# Mutations in a minibinder against a Desulfobacterales Ryr domain-containing protein

The target is the ryanodine receptor Ryr domain-containing protein from a Desulfobacterales bacterium.

Target sequence: MEISEHKIELLASKVHDAWWDEKFQQGFHAPLSCPAGEGTKFEKRCDQCHTDMYPYNELPDNIKEYDRTTVRAVLNALFS

Starting binder sequence: MEEFETPRERFRRFLRELIEVAKKYRDVLDIDELVILVALFARIADEGREISEEEVERFIQRLRERAEEALQ

The two are predicted to dock like this:
């Protein structure tokens, strides 16, 4: 099976969206939404802040690449 | 020999175990959904949280409901 980089990116974005929902259900929030006070987008203000709780396209590339790498690993395990 | 595992090796073994669980749902999930399921729970496990089979089943049910709604 041939998997394009576009498909990898799409799957990675869907993984991130699902992860975001899971963290939200656990009571986590983005730093910009922290009740402990205003901070920057990437500054943790409390133990329930997670700097990745933003839309996929707003994430730093190294964070997106983490999800892409995980998707590739799963595809390799399923089809090798 | 298998008594010593690096964290990376433990993660890879866990990933394979997740894939075996996910294969039980090939009849209800398409390949994209299977990949998303495994990758999501691998990420959660890499963050150090334990994942129960009940959590996996609940997530699969939510995926099925969304897929069925999209077909309607």
């Amino acid at each position: 099976m041939e998997i394009s980089e576009h498909k990898i990116e799409l799957l990675a974005s869907k993984v991130h969206d699902a992860w975001w929902d899971e963290k939200f259900q656990q009571g986590f929030h983005a730093p910009l939404s922290c009740p402990a006070g205003e901070g920057t987008k990437f500054e943790k203000r409390c133990d329930q802040c997670h700097t990745d709780m933003y839309p996929y396209n707003e994430l730093p590339d190294n964070i997106k690449e983490y999800d892409r790498t995980t998707v590739r690993a799963v595809l390799n395990a399923l089809f090798s | 020999m298998e008594e010593f595992e690096t964290p990376r090796e433990r993660f890879r073994r866990f990933l394979r175990e997740l894939i075996e669980v996910a294969k039980k749902y090939r009849d209800v999930l398409d390949i994209d959904e299977l990949v998303i399921l495994v990758a999501l729970f691998a990420r959660i496990a890499d963050e150090g949280r334990e994942i129960s089979e009940e959590e996996v089943e609940r997530f699969i049910q939510r995926l099925r409901e969304r897929a069925e709604e999209a077909l309607q």

All structures and binding outcomes described here are computed predictions, not laboratory measurements.

## Design 1: L15A and E47L

Introducing L15A and E47L into the starting binder, the initial running best, is predicted to disfavor binding. Binder L15, in helix 1, only grazes target A73 and V74, whereas E47, in helix 2, packs against and hydrogen-bonds to target W19 and forms a salt bridge with target K23. Leucine can make neither polar bond, a plausible cause, although the variant has no reliable modelled placement to inspect.

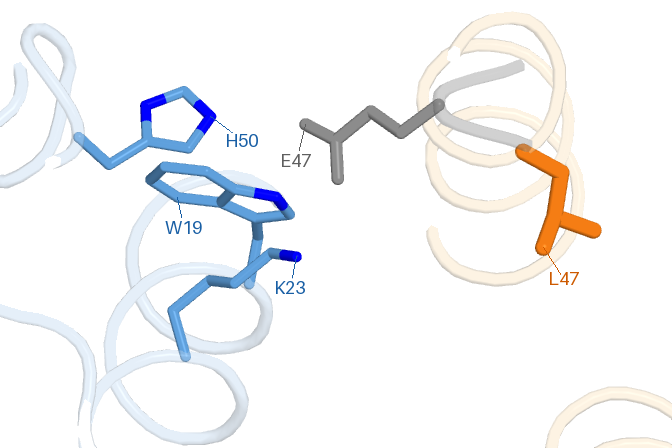
E47L near target W19, K23 and H50, with the old side chain gray, the new one orange and target residues blue. In every panel, a dashed line is a polar contact in that particular model; some don't hold up in repeat predictions, and the text doesn't count them.

## Design 2: V35A and R49M

As a result of V35A and R49M, predicted affinity falls. Binder V35, in helix 2, rests on target V74 and L75, and the loop residue R49 lies against target Q26. The new complex is uncertain, but alanine may leave the hydrophobic patch underfilled.

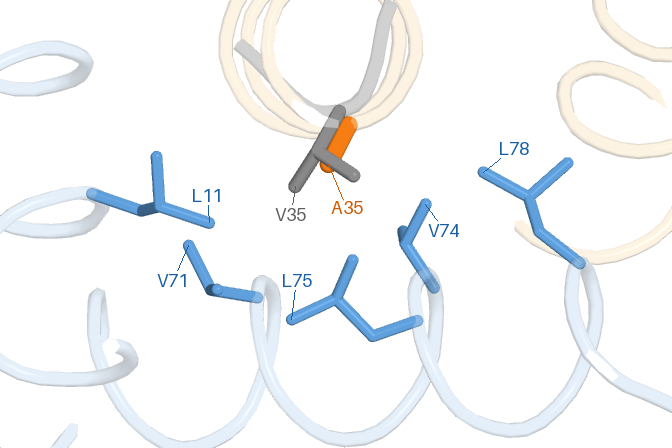
V35A near target V71, V74, L75 and L78.

## Design 3: V35F, L40A and F59Y

Predicted binding by the V35F, L40A, F59Y variant trails that of the running best by a wide margin. Binder L40 covers target A18 and W19, and F59, in helix 3, also meets A18. No dependable arrangement emerges. A ring at position 35 may crowd target V74 and L75 while alanine at 40 leaves a gap.

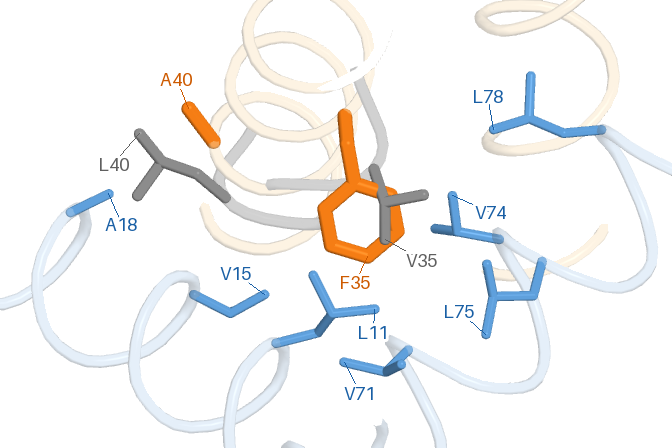
V35F and L40A near target V15, A18, V74 and L75.

## Design 4: L40T and R43K

L40T and R43K, when placed in the running best, leave predicted binding about where it was. Threonine keeps leucine's contacts with target A18 and W19. Lysine, like arginine, lies along target W19 and Y66 and pairs with D67, but it loses the salt bridge to D52, which thus appears dispensable here. The starting binder is retained.

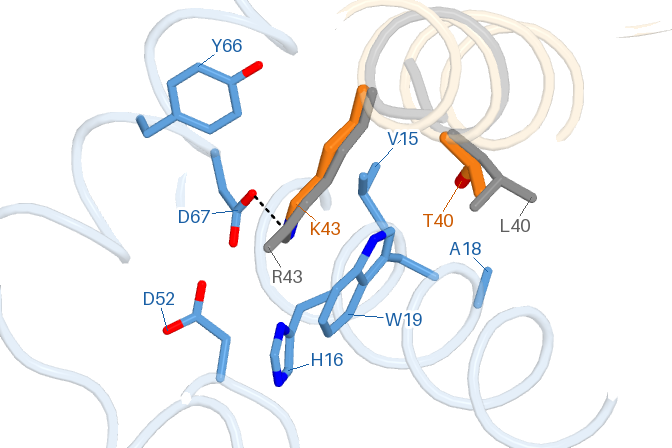
R43K and L40T near target A18, W19, D52, Y66 and D67.

## Design 5: I36M, E47I and R49K

The I36M, E47I, R49K variant is assessed next, and its predicted binding is much weaker than that of the running best. Binder I36 sits against target L11, K14 and V15, where flexible methionine may fit less well than branched isoleucine. E47I again removes the polar partner of target W19 and K23. Without a trustworthy model of the complex, both explanations are tentative.

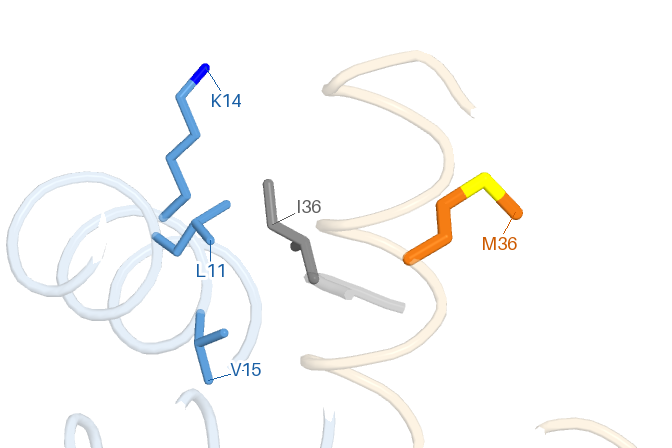
I36M near target L11, K14 and V15.

## Design 6: D32W and R43Y

Of the running best and the D32W, R43Y variant, the better predicted binder is the running best, by far. Binder D32, in helix 2, pairs with target K7 and touches L11, while R43 pairs with target D52 and D67. The variant cannot be placed with confidence, perhaps because uncharged rings replace both sources of charge complementarity.

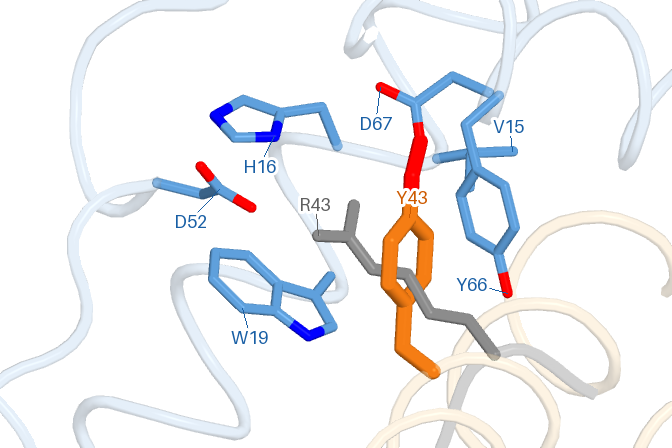
R43Y near target W19, D52, Y66 and D67.

## Design 7: I44L and E50G

I44L and E50G together have a neutral influence on predicted binding. In binder helix 2, leucine settles onto target W19 and E22, which isoleucine only brushes, while loop position 50 makes no lasting contact either way. Binder V35 loses its contact with target V74, possibly offsetting the added packing. The starting binder remains the running best.

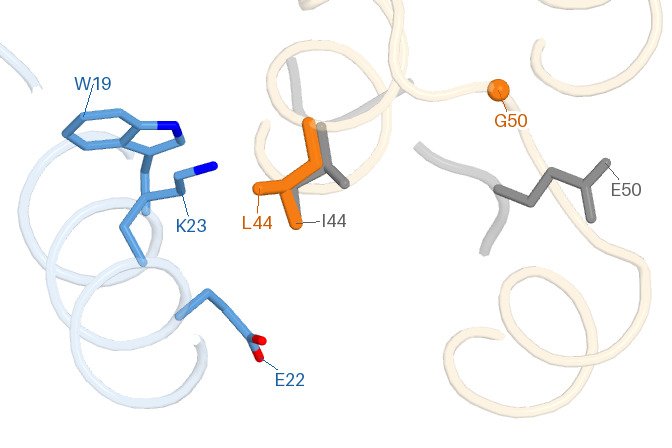
I44L and E50G, with target W19, E22 and K23.

## Design 8: E47M and R62M

With E47M and R62M, affinity is predicted to drop. Methionine cannot reproduce the salt bridges from binder E47 to target K23 or from binder R62, in helix 3, to target E22. No reliable complex is obtained. Each hydrophobic replacement of E47 accompanies a loss, suggesting a need for its carboxylate, though none is tested alone.

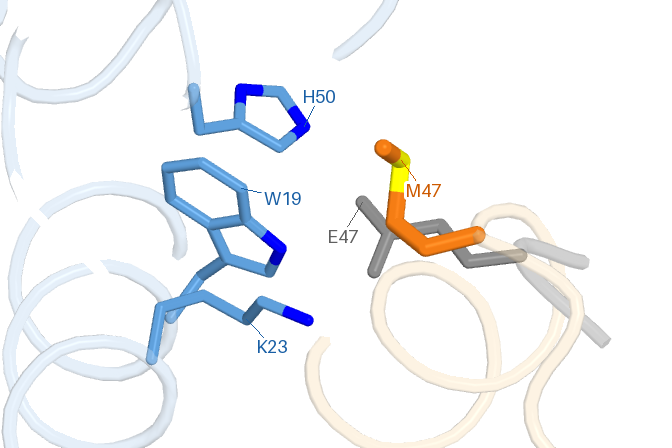
E47M near target W19, K23 and H50.

## Design 9: I19E and F59L

Computed binding by the I19E, F59L variant falls behind that of the running best. Binder I19, in helix 1, packs against target A77 and L78, whereas glutamate only skims A77, consistent with a charge being ill suited to this nonpolar surface. The smaller L59 gives up the contact with target A18, and binder R62 loses its salt bridge to target E22.

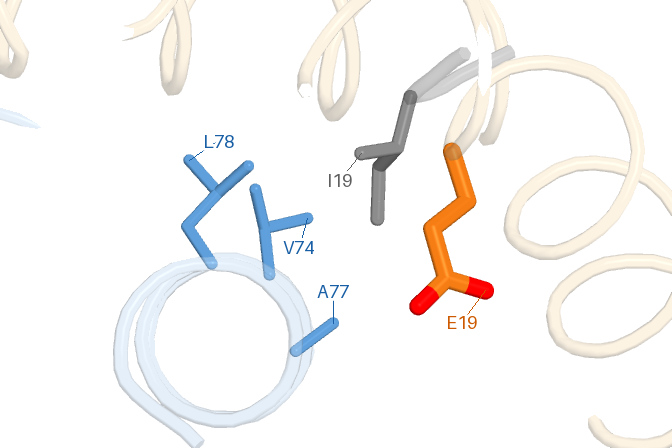
I19E near target V74, A77 and L78.

## Design 10: L40T and E55T

Placed in the running best, L40T and E55T shift predicted binding favorably. Binder T40 preserves packing on target A18 and W19, and position 55, in helix 3, has no stable contact before or after. The gain may be indirect: binder R26 now meets target F79, and binder I44 and R58 engage target E22 by packing and a salt bridge, respectively, although V35 leaves target V74. Both mutations are carried forward.

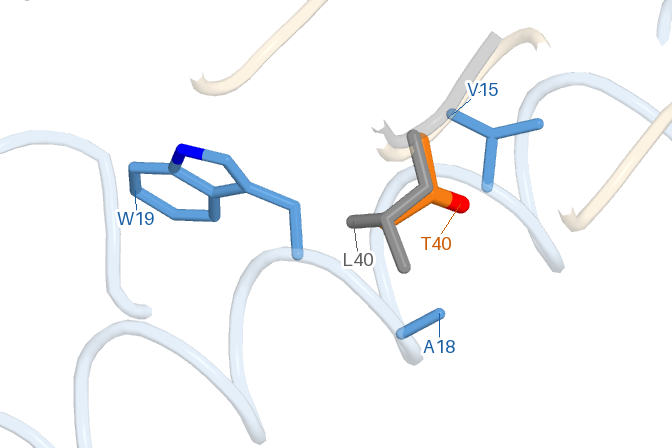
L40T near target V15, A18 and W19.

## Design 11: V35W and I36D

For the V35W, I36D variant, predicted binding is far weaker than that of the running best. Binder V35 contacts target L75, and I36 covers target L11, K14 and V15. No credible pose results. Tryptophan may be too large, as phenylalanine may be at the same position, and aspartate would put a charge on a largely hydrophobic surface.

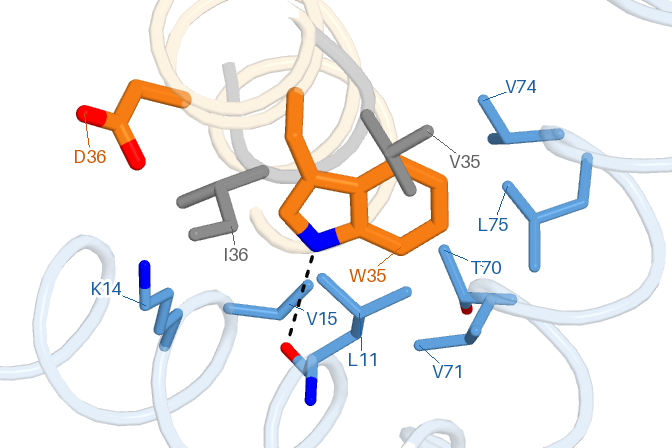
V35W and I36D near target L11, K14, V15, V74 and L75.

## Design 12: V35I and T40V

Between the running best and the V35I, T40V variant, neither is clearly the better predicted binder. Binder I35 reaches target V74 as well as L75, and V40 adds target V15 to A18 and W19. Packing improves at several other sites, but binder K23 and R26 lose their contacts around target L78 and F79. These modest aliphatic substitutions appear tolerated but are not kept.

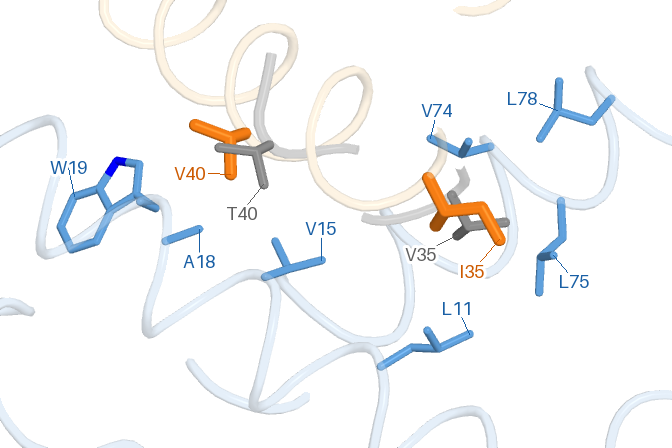
V35I and T40V near target V15, A18, W19, V74 and L75.

## Design 13: A22G, V38I and I44L

Combining A22G, V38I and I44L is predicted to favor binding. Binder position 22, in helix 1, only grazes target L78 as either residue. In helix 2, the longer I38 extends from target V74 to L78, and L44 spreads from target E22 to W19 and K23. Broader packing is a likely explanation, although I44L brings no net gain alongside E50G in design 7. All three mutations join the running best.

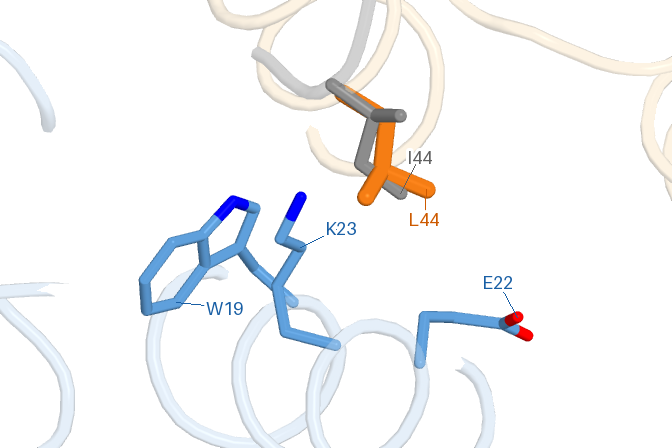
I44L near target W19, E22 and K23.

## Design 14: D32W, T40V and D46L

As a result of D32W, T40V and D46L, predicted affinity decreases. Binder W32 lies across target I3, K7 and L11 but forfeits the salt bridge to K7. Binder V40 trades target W19 for V15, L46 loses aspartate's hydrogen bond to target Y66, and E47 slips off target H50. The added nonpolar contact seems not to repay the lost polar bonds.

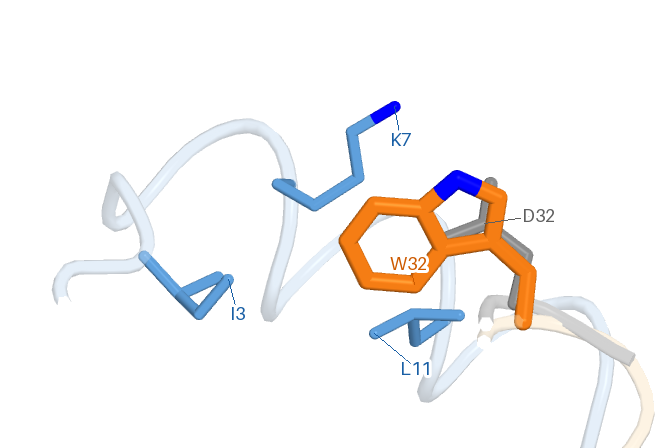
D32W near target I3, K7 and L11.

## Design 15: K23R and V56A

Predicted binding by the K23R, V56A variant surpasses that of the running best. At binder position 23, in helix 1, arginine keeps lysine's packing on target L78 and adds a hydrogen bond to the backbone of target A77. That bond may explain the gain, even though binder E47 stops packing on target W19. Position 56, in helix 3, has no steady contact in either form but could act indirectly. Both mutations are kept.

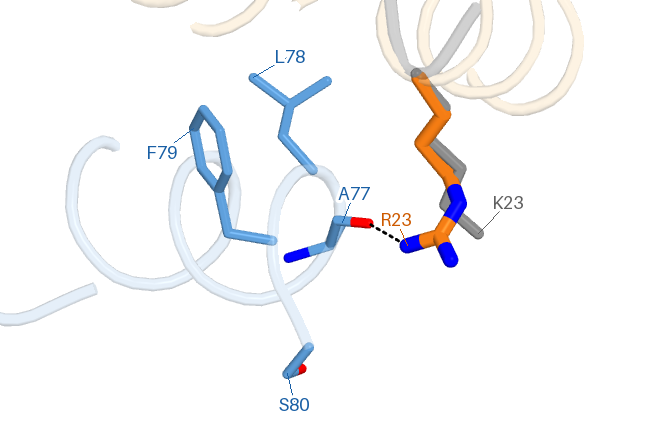
K23R near target A77, L78, F79 and S80.

## Design 16: A42G and R58P

A42G and R58P, when added to the running best, shift predicted binding sharply downward. Binder position 42 loses its faint contact with target T70, P58 cannot maintain arginine's salt bridge to target E22, and binder F59 also leaves E22. Glycine and proline may additionally destabilize helices 2 and 3. Contacts regained by binder V35 and E47 do not compensate.

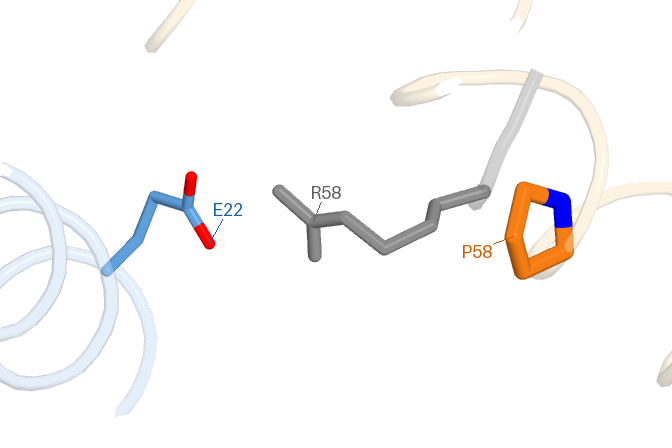
R58P near target E22.

## Design 17: R23H and I38F

The R23H, I38F variant is predicted to bind much more weakly than the running best. The shorter histidine at binder position 23 loses both the backbone bond to target A77 and the packing on L78. Binder F38 still contacts target V74 and L78, but its bulk may displace helix 1, where binder I19 loses target A77. Renewed packing of binder E47 on target W19 is not enough.

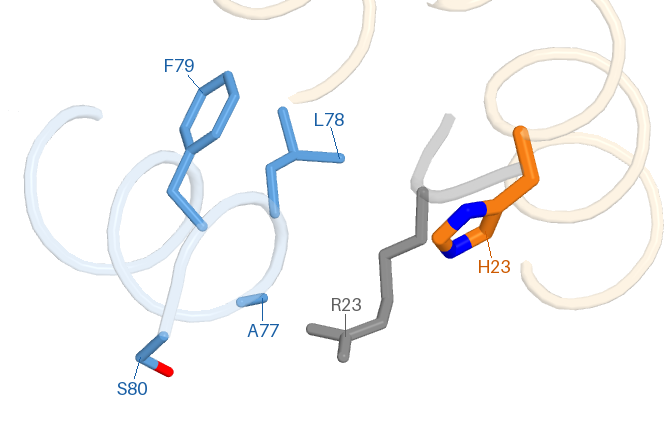
R23H near target A77, L78, F79 and S80.

## Design 18: F11N and V21L

Of the running best and the F11N, V21L variant, the better predicted binder is the variant. Neither helix 1 position holds a contact with the target before or after, so direct interactions do not explain the result. Elsewhere, binder A39 gains target V74 and E47 packs against and hydrogen-bonds to target W19, while L44 loses target K23. Both mutations are carried forward.

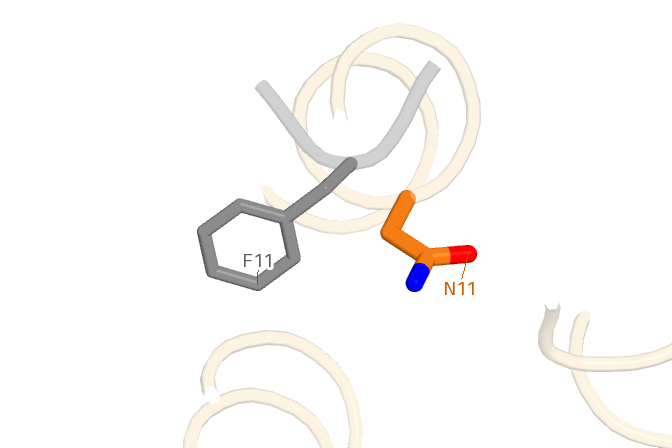
F11N, with no target residue close enough to be drawn.

## Design 19: I31V, R43K and R49E

I31V, R43K and R49E within the binding region have a neutral influence on predicted binding. Binder V31 retains isoleucine's contact with target F79, and K43 again keeps target W19, Y66 and D67 but not D52. Binder E49 turns an unfavorable like-charge approach to target K23 into a salt bridge, but loses packing on target F28. These effects may cancel, and the mutations are not kept.

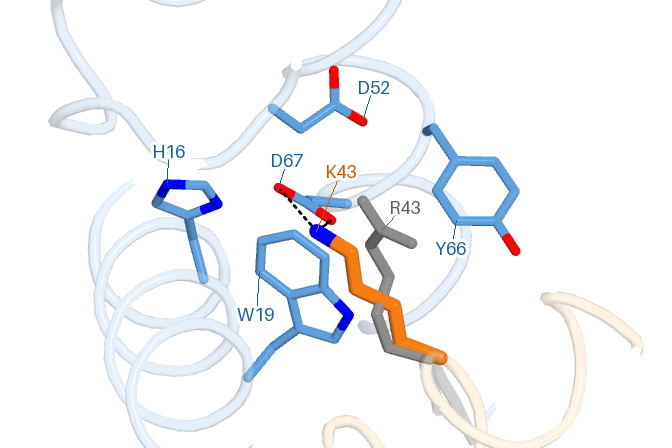
R43K near target W19, D52, Y66 and D67.

## The overall best design

Design 18 is the overall best, with a confidently modelled interface and predicted binding far better than that of the starting binder. It carries F11N, V21L, A22G, K23R, V38I, L40T, I44L, E55T and V56A.

Final binder sequence: MEEFETPRERNRRFLRELIELGRKYRDVLDIDELVILIATFARLADEGREISEETAERFIQRLRERAEEALQ

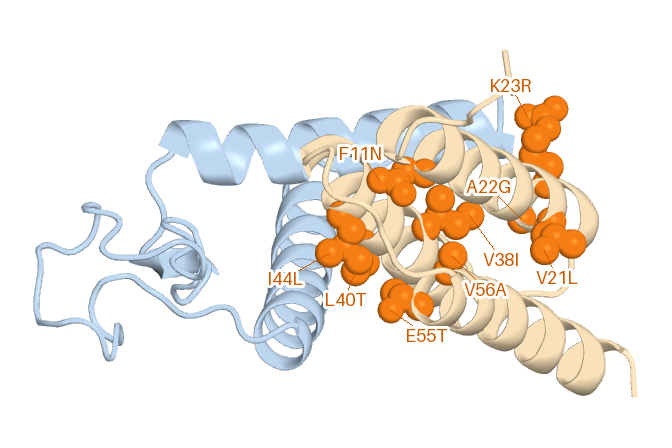
The final complex, with the target pale blue, the binder pale orange and side chains that differ from the start as orange spheres.

## What the predictions favor against this target

The predictions favor a binder whose helix 2 lays small to medium aliphatic side chains on the target's helices. Binder position 35 suits valine or isoleucine against target L75, I36 covers target L11, K14 and V15, I38 spans target V74 and L78, and A39 meets target V15 and V74. Position 40 accepts threonine, leucine or valine near target A18, and L44 lies on target W19 and E22.

Around this core, the favored polar residues are binder D32 for target K7, arginine or lysine at 43 for target D67, D46 for target Y66, E47 for target W19, K23 and H50, and R58 for target E22. At the target's C-terminal end, the preferred arrangement has binder I19 on target A77, with binder R23 and R26 bonding to the backbone of target A77 and L78, respectively.

The predictions disfavor aromatic bulk at binder positions 35 and 38, alanine at 35 or 40, acidic residues at 19 or 36, histidine at 23, replacement of the polar anchors with hydrophobic or aromatic residues, and glycine at 42 together with proline at 58. Because every design combines mutations, these single-position preferences remain inferences.